The starting design is a 123-residue nanobody directed at glutaredoxin-C8 from Trichinella. It rests against a helical face of the target and reaches along the extended segment near the target's C terminus. All structures and binding changes described here are computed predictions, not experimental observations.

Target sequence: MSEMARQFILETVQKYPVAVFSKLTCPYCTRVKEMFNFYELPKEKYTIVELDGRPDEELLKEVFQNITGARTVPRIFINGKCIGGCDNMTKLHQSGELGRMLEELGLLTCYFAISFNFTN

Starting nanobody: QLQLVETGGGLVKPGGSLRLSCVVSGFTISVFWFAWVRQAPGKELEWVSTIGVGSGETYYEDSVRGRFTISTDNAKNTLYLQMSSLKPEDTAVYYCAKVIRRGNKLLLASGPWGQGTQVTVSS

Modelled complex:
Amino acid sequence: MSEMARQFILETVQKYPVAVFSKLTCPYCTRVKEMFNFYELPKEKYTIVELDGRPDEELLKEVFQNITGARTVPRIFINGKCIGGCDNMTKLHQSGELGRMLEELGLLTCYFAISFNFTN
Amino acid sequence: QLQLVETGGGLVKPGGSLRLSCVVSGFTISVFWFAWVRQAPGKELEWVSTIGVGSGETYYEDSVRGRFTISTDNAKNTLYLQMSSLKPEDTAVYYCAKVIRRGNKLLLASGPWGQGTQVTVSS
């Protein structure tokens, strides 16, 4: 049972460069989904797994605790690595680091570069 | 669905002022990055100013720094560009655009684009 939950998570984060484990009732999960929608990721590269009503929800959370150090949602994986939750993603978004990570993975296909040196 | 509508352009004499508006619909602007860009006839698209709405960070192209101010009204989901001390070389169609910050560089969305708003600075 727990091994099946672990295998599901590992297969999911390996198959999708961006994977979010979420609950529909969680406002932080909603914020994370809104932020990723802003980036317009290709549908085949981005998955959301909603835990609501799943019989294996508690097992999935136990695996999250074991492999990431936290059992809470949202659990966010990029390129197979957990980046944490909503606060972690928000910091990466605001600094431009999230955009850099997604671009390096080839996931920003609806954009073209305008390179300027920022100066205040 | 994201839509961007620019208004506030017009004909103005050198030294004049204009305030451009960009009404955003389909997304709440409060945590995202946006830019003003412009295009003069026969010229390439030029970056003018950028705002990170969530952080309040603002950036300006060298030739407009001190003359232009980018800002937002989050309650109206609207971006602004206050332009002062306008020069003939500011003549262009101005667009607001969704951007992705990548470090200290910008990625401009391929769409959607508004119609833009014409600014003409002429004596």

Residues are numbered sequentially along each chain, not by an antibody scheme. In the binder's CDR1, F27 and F32 lie against target F38, as do K98 and I100 of CDR3. Binder K98 and R102 form salt bridges with target E40 and E103, respectively. Further along CDR3, L106, L108 and S110 pair their backbones with the target's extended segment, while binder W47 and Y59 cover side chains toward its end. Each variant is made from the parent sequence, meaning the best design so far.

The first variant changes R to H at position 102 and L to M at position 107, both in CDR3. Benchmarked against the parent sequence, it ranks about equally for predicted binding. Histidine still lies against target G99, R100 and E103 but gives up the salt bridge. Methionine keeps target Y111 and trades A113 for F112, and binder N104 gains a backbone hydrogen bond to target F118. Either the salt bridge contributes little or the other changes offset its loss. Neither mutation is kept.

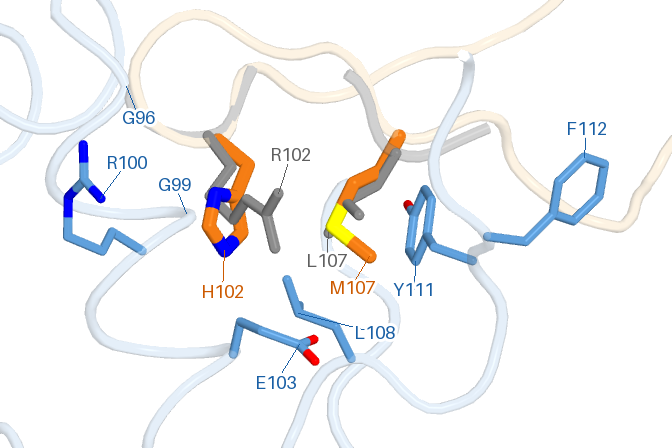
L to M at position 107 and R to H at position 102, with old side chains gray, new ones orange, and target residues including E103, Y111 and F112 blue. Only one of the repeated predictions is pictured each time, with dashes for its possible hydrogen bonds; the discussion ignores those that don't recur across predictions.

Next come F to M at position 27 in CDR1 and R to K at position 101 in CDR3. Here the pair lowers predicted binding and is set aside. Methionine touches target F38 but no longer N37. Lysine preserves the charge, yet leaves target S95 and G96 for F118, abandoning arginine's hydrogen bond to the S95 backbone. Hydrogen bonds from binder G103 to target G96 and binder K98 to target Y111 also disappear. Either mutation could be responsible.

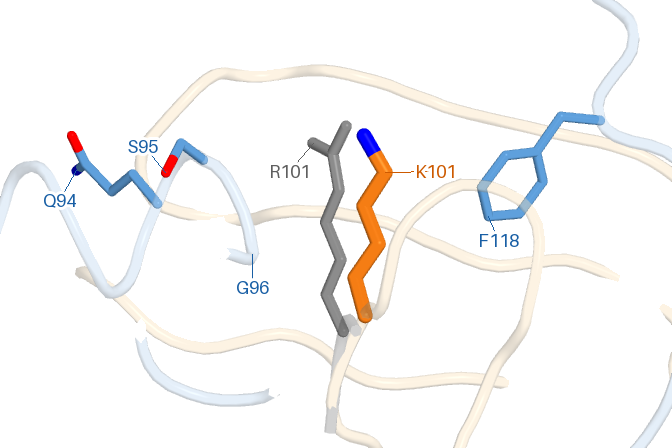
R to K at position 101, beside target Q94, S95, G96 and F118.

Another variant changes K to I at position 98 and R to S at position 101. Together these push predicted binding far downward, and the parent sequence stays. The complex cannot be modelled reliably, so the new contacts are unknown. Isoleucine cannot reproduce lysine's salt bridge to target E40 or its hydrogen bonds to Y111 and the F38 backbone, and serine lacks arginine's reach. Removing two polar anchors from CDR3 is a plausible cause.

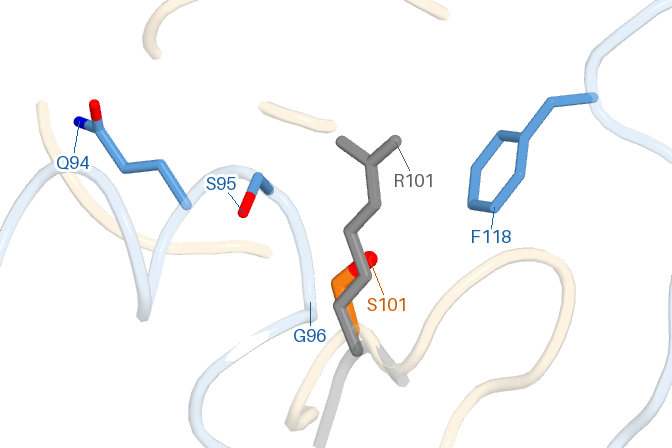
R to S at position 101, with target Q94, S95, G96 and F118.

In CDR2, G to T at position 52 is combined with S to N at position 55. Carrying both, the binder is expected to attach more firmly. Threonine meets target F118, where glycine had no lasting contact, while asparagine loses serine's faint touch on target Q94. Elsewhere, binder F34 reaches target F38, binder L107 reaches target F112, and binder N104 forms a backbone hydrogen bond with target F118. Threonine's added packing is the likelier explanation, though it is not tested alone. Both mutations enter the parent sequence.

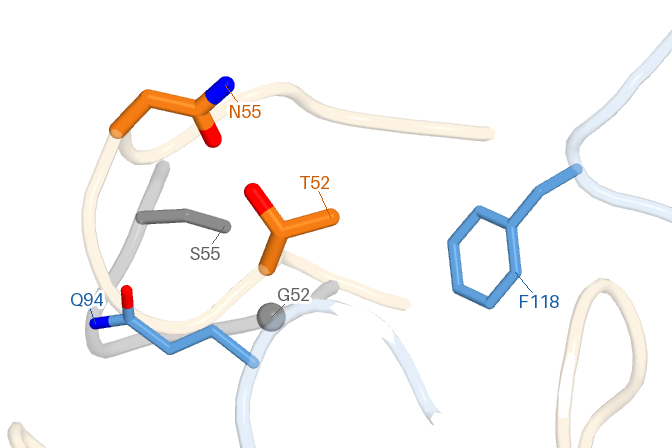
G to T at position 52 and S to N at position 55, with target Q94 and F118.

The following variant changes F to H at position 34 in CDR1 and L to K at position 108 in CDR3. The predicted consequence is greatly weakened binding, and neither is retained. Histidine loses the contact with target F38. Lysine keeps the backbone hydrogen bond to target F112 but not leucine's packing against F112 and I114. Each mutation puts a polar group where a hydrophobic one met nonpolar surface, which probably accounts for their joint cost.

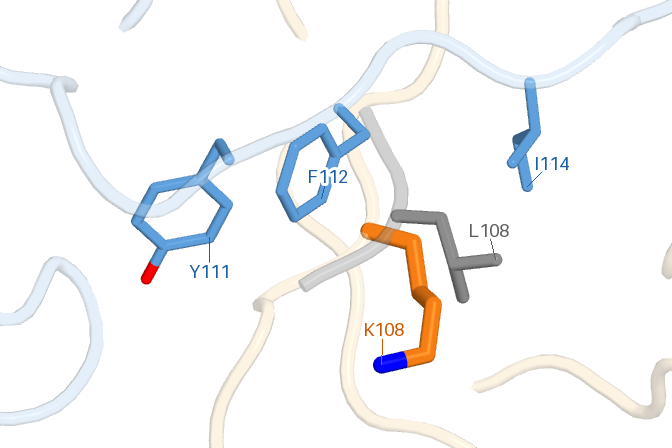
L to K at position 108, beside target Y111, F112 and I114.

F to L at position 27 is then made alone. Compared with the parent sequence, this variant ranks lower for predicted binding and is dropped. Leucine holds target F38 but not N37, and binder F34 slips away from F38. In this setting, the broad aromatic ring seems to cover the helix better than a smaller branched chain.

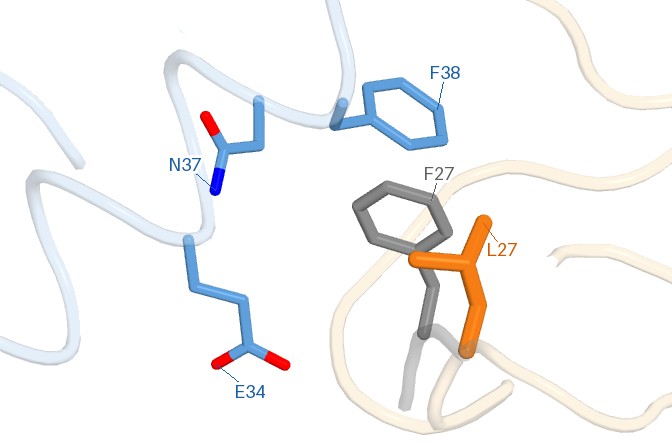
F to L at position 27, near target E34, N37 and F38.

Back in CDR3, the mutation is K to F at position 105. Here the change raises predicted binding. Lysine only grazes target F116, N117 and F118, whereas phenylalanine settles against N117. A rigid, flat ring probably offers this short strand a steadier surface than a flexible charged chain does. F105 is carried forward.

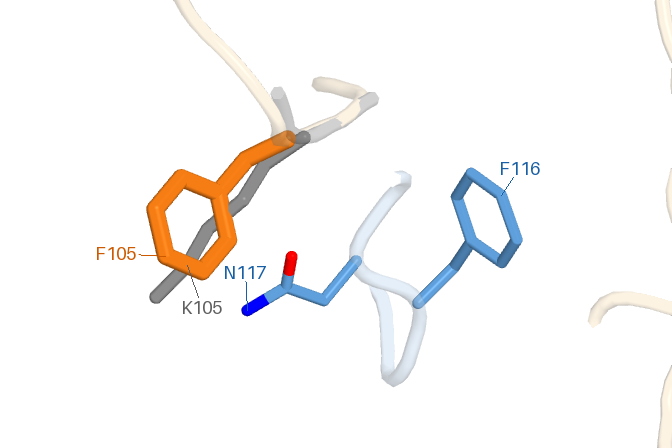
K to F at position 105, beside target F116 and N117.

F to L at position 27 returns, now with L to T at position 107. Overall, predicted binding hardly moves, and the parent sequence stands. Leucine again touches only target F38, losing E34 and N37. Threonine exchanges packing on target Y111 and A113 for a hydrogen bond to S115. Binder W33 and T52 lose target F118, and binder F34 loses target F38. The new hydrogen bond may compensate, but the parent has changed since leucine was tried alone, so this is uncertain.

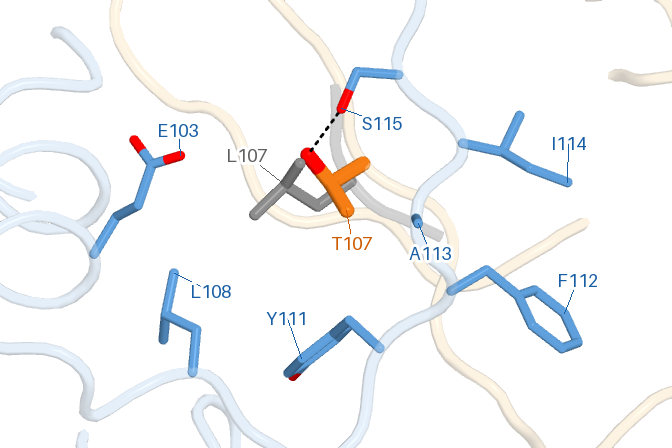
L to T at position 107, with target residues including Y111, A113 and S115.

With R to G at position 101, the binder is predicted to attach less firmly. In this parent, arginine hydrogen-bonds to the backbone of target Q94 and S95 and lies against S95, G96 and F118. Glycine merely brushes target G96, G99 and R100. A long side chain tipped with hydrogen-bond donors appears well suited to the backbone carbonyls at this helix end, and arginine stays.

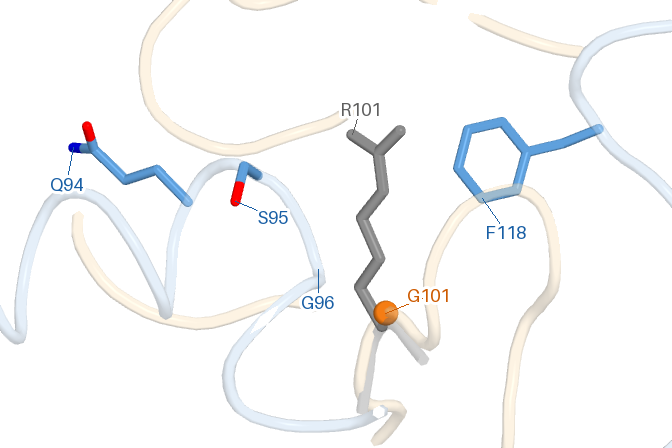
R to G at position 101, near target Q94, S95, G96 and F118.

In CDR1, the next mutation is F to L at position 32. The computed consequence is weakened binding, so phenylalanine remains. Its ring spans target E34, M35 and F38, while leucine reaches only F38. Contacts from binder T52 to target F118 and binder Y59 to target F116 also lapse. Hydrophobicity alone seems insufficient where a larger ring can bridge successive turns of a helix.

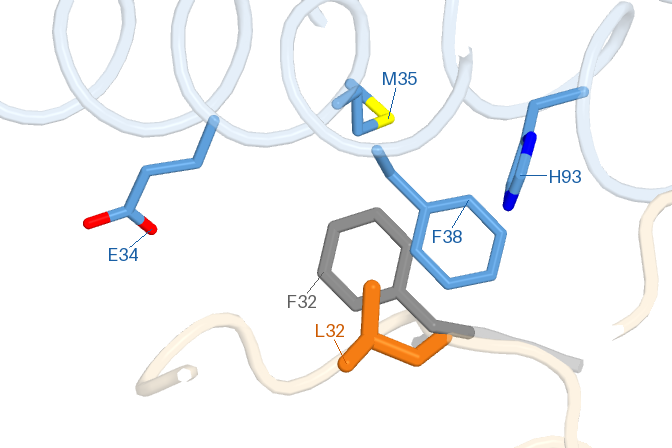
F to L at position 32, with target E34, M35, F38 and H93.

The same loop receives F to I at position 27 and V to E at position 31. Set against the parent sequence, this variant ranks far lower for predicted binding and is discarded. Isoleucine retains only target F38, which binder F34 no longer touches. Glutamate keeps the backbone hydrogen bond to target H93 but loses valine's packing on R31 and forms no salt bridge with it. Repulsion from nearby target E34 may add to the lost packing, although the two mutations cannot be separated.

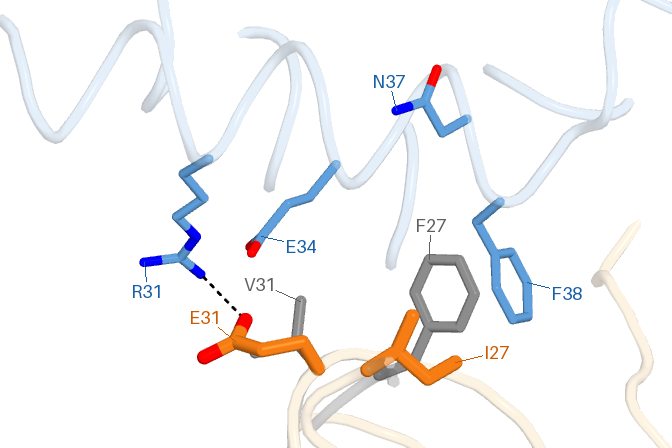
V to E at position 31 and F to I at position 27, with target R31, E34, N37 and F38.

R to T at position 101 follows. Here the mutation lowers modelled binding and is not kept. Threonine still meets target F118 but makes neither hydrogen bond to the Q94 and S95 backbone, and binder T52, Y59 and R102 each lose a contact. Taken with glycine, and less directly with lysine and serine, this suggests that the site rewards both arginine's length and its guanidinium group.

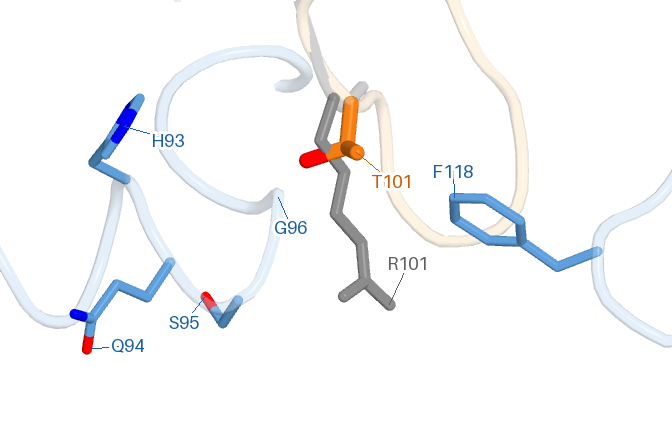
R to T at position 101, with target H93, Q94, S95, G96 and F118.

Late in CDR3, S to T at position 110 leaves predicted binding essentially where it was. Both residues make the same two hydrogen bonds to the backbone of target C110. Threonine, larger by a methyl group, also leans on target C110 and F112, but these additional contacts bring no evident gain. Serine stays.

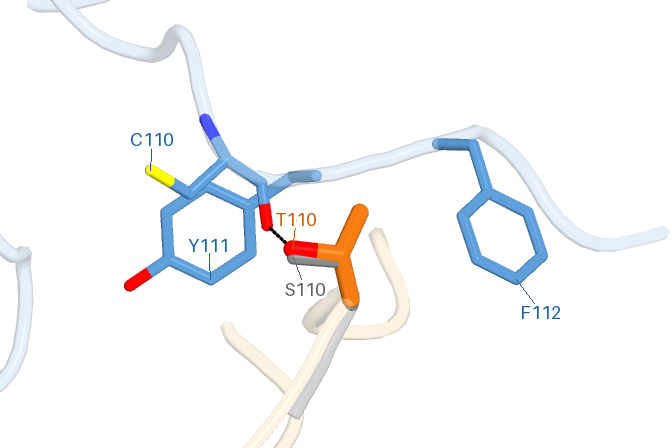
S to T at position 110, beside target C110, Y111 and F112.

Carrying G to L at position 54 in CDR2, the binder is expected to hold the target more firmly. Glycine scarcely reaches target Q94, whereas leucine rests against it; glutamine, though polar at its tip, offers methylene groups for such packing. CDR1 also shifts: binder V31 gains target E34 and M35, and binder W33 gains target F38, while binder F27 leaves E34 and F38 and binder F32 leaves E34. The benefit may therefore come from reseating as well as from the direct contact. L54 joins the parent sequence.

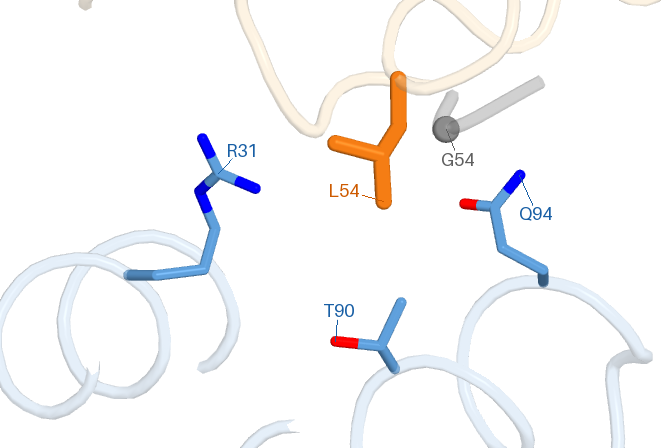
G to L at position 54, with the old binder laid onto the new pose near target R31, T90 and Q94.

The adjacent mutation is N to L at position 55. Its predicted consequence is greatly weakened binding, and asparagine stays. This leucine also turns a marginal contact with target Q94 into packing. However, the contacts just gained by binder V31 and W33 vanish, W33 hydrogen-bonds to target Q94, and binder F27 and F32 regain target F38 and E34, respectively. Two leucines may crowd one glutamine and undo the reseating, but the contacts do not fully explain so large a loss.

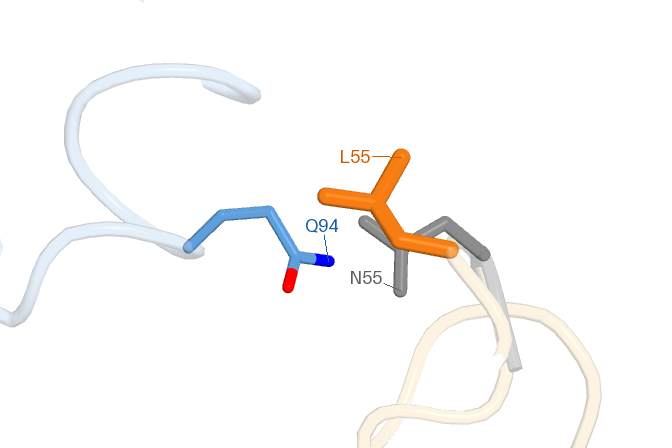
N to L at position 55, beside target Q94.

In CDR3, R to I at position 102 is paired with F to G at position 105. Benchmarked against the parent sequence, the variant ranks lower for predicted binding and is not adopted. Isoleucine lies against target G99, R100 and E103 without a salt bridge. Glycine gives up the ring's packing across target S115, F116 and N117, and backbone hydrogen bonds from binder L106 to target F116 and binder L108 to target I114 are lost. Since the earlier histidine variant tolerated losing the salt bridge, flexible glycine is the likelier cause, though neither mutation is isolated.

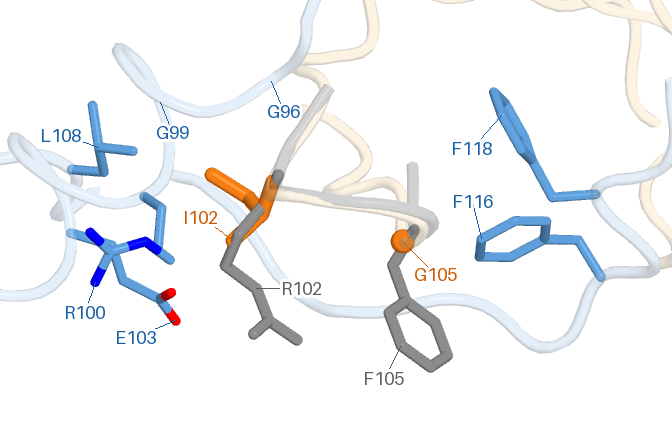
R to I at position 102 and F to G at position 105, with target residues including R100, E103, F116 and F118.

The best design overall carries G to T at position 52, G to L at position 54, S to N at position 55 and K to F at position 105. It ranks far above the start for predicted binding, and its interface is modelled with confidence.

Final nanobody: QLQLVETGGGLVKPGGSLRLSCVVSGFTISVFWFAWVRQAPGKELEWVSTITVLNGETYYEDSVRGRFTISTDNAKNTLYLQMSSLKPEDTAVYYCAKVIRRGNFLLLASGPWGQGTQVTVSS

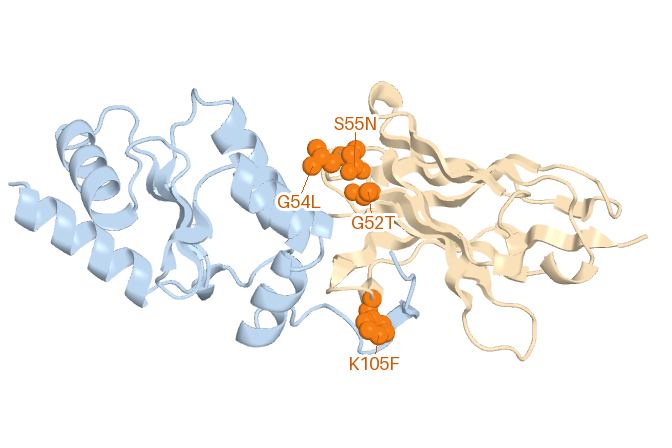
The whole final complex, with the target pale blue, the binder pale orange and side chains that differ from the start as orange spheres.

The predictions favor a binder that covers the helix around target F38 with hydrophobic groups and pairs its CDR3 backbone with the target segment from C110 to F118. On the binder, this means an aromatic ring at 32, arginine at 101 for the helix-end carbonyls, phenylalanine at 105 against the strand, and leucine at 54 against target Q94. Evidence from paired mutations also supports valine at 31, phenylalanine at 34, threonine at 52, leucine at 108, and lysine at 98 facing target E40. Phenylalanine is the safest choice at 27, although it has no steady contact in the final complex, and positions 102, 107 and 110 allow some latitude. The predictions argue against shortening the side chain at 32 or 101 and against placing leucine at 55 beside L54; less certainly, they disfavor charge at 31 or 108 and glycine at 105.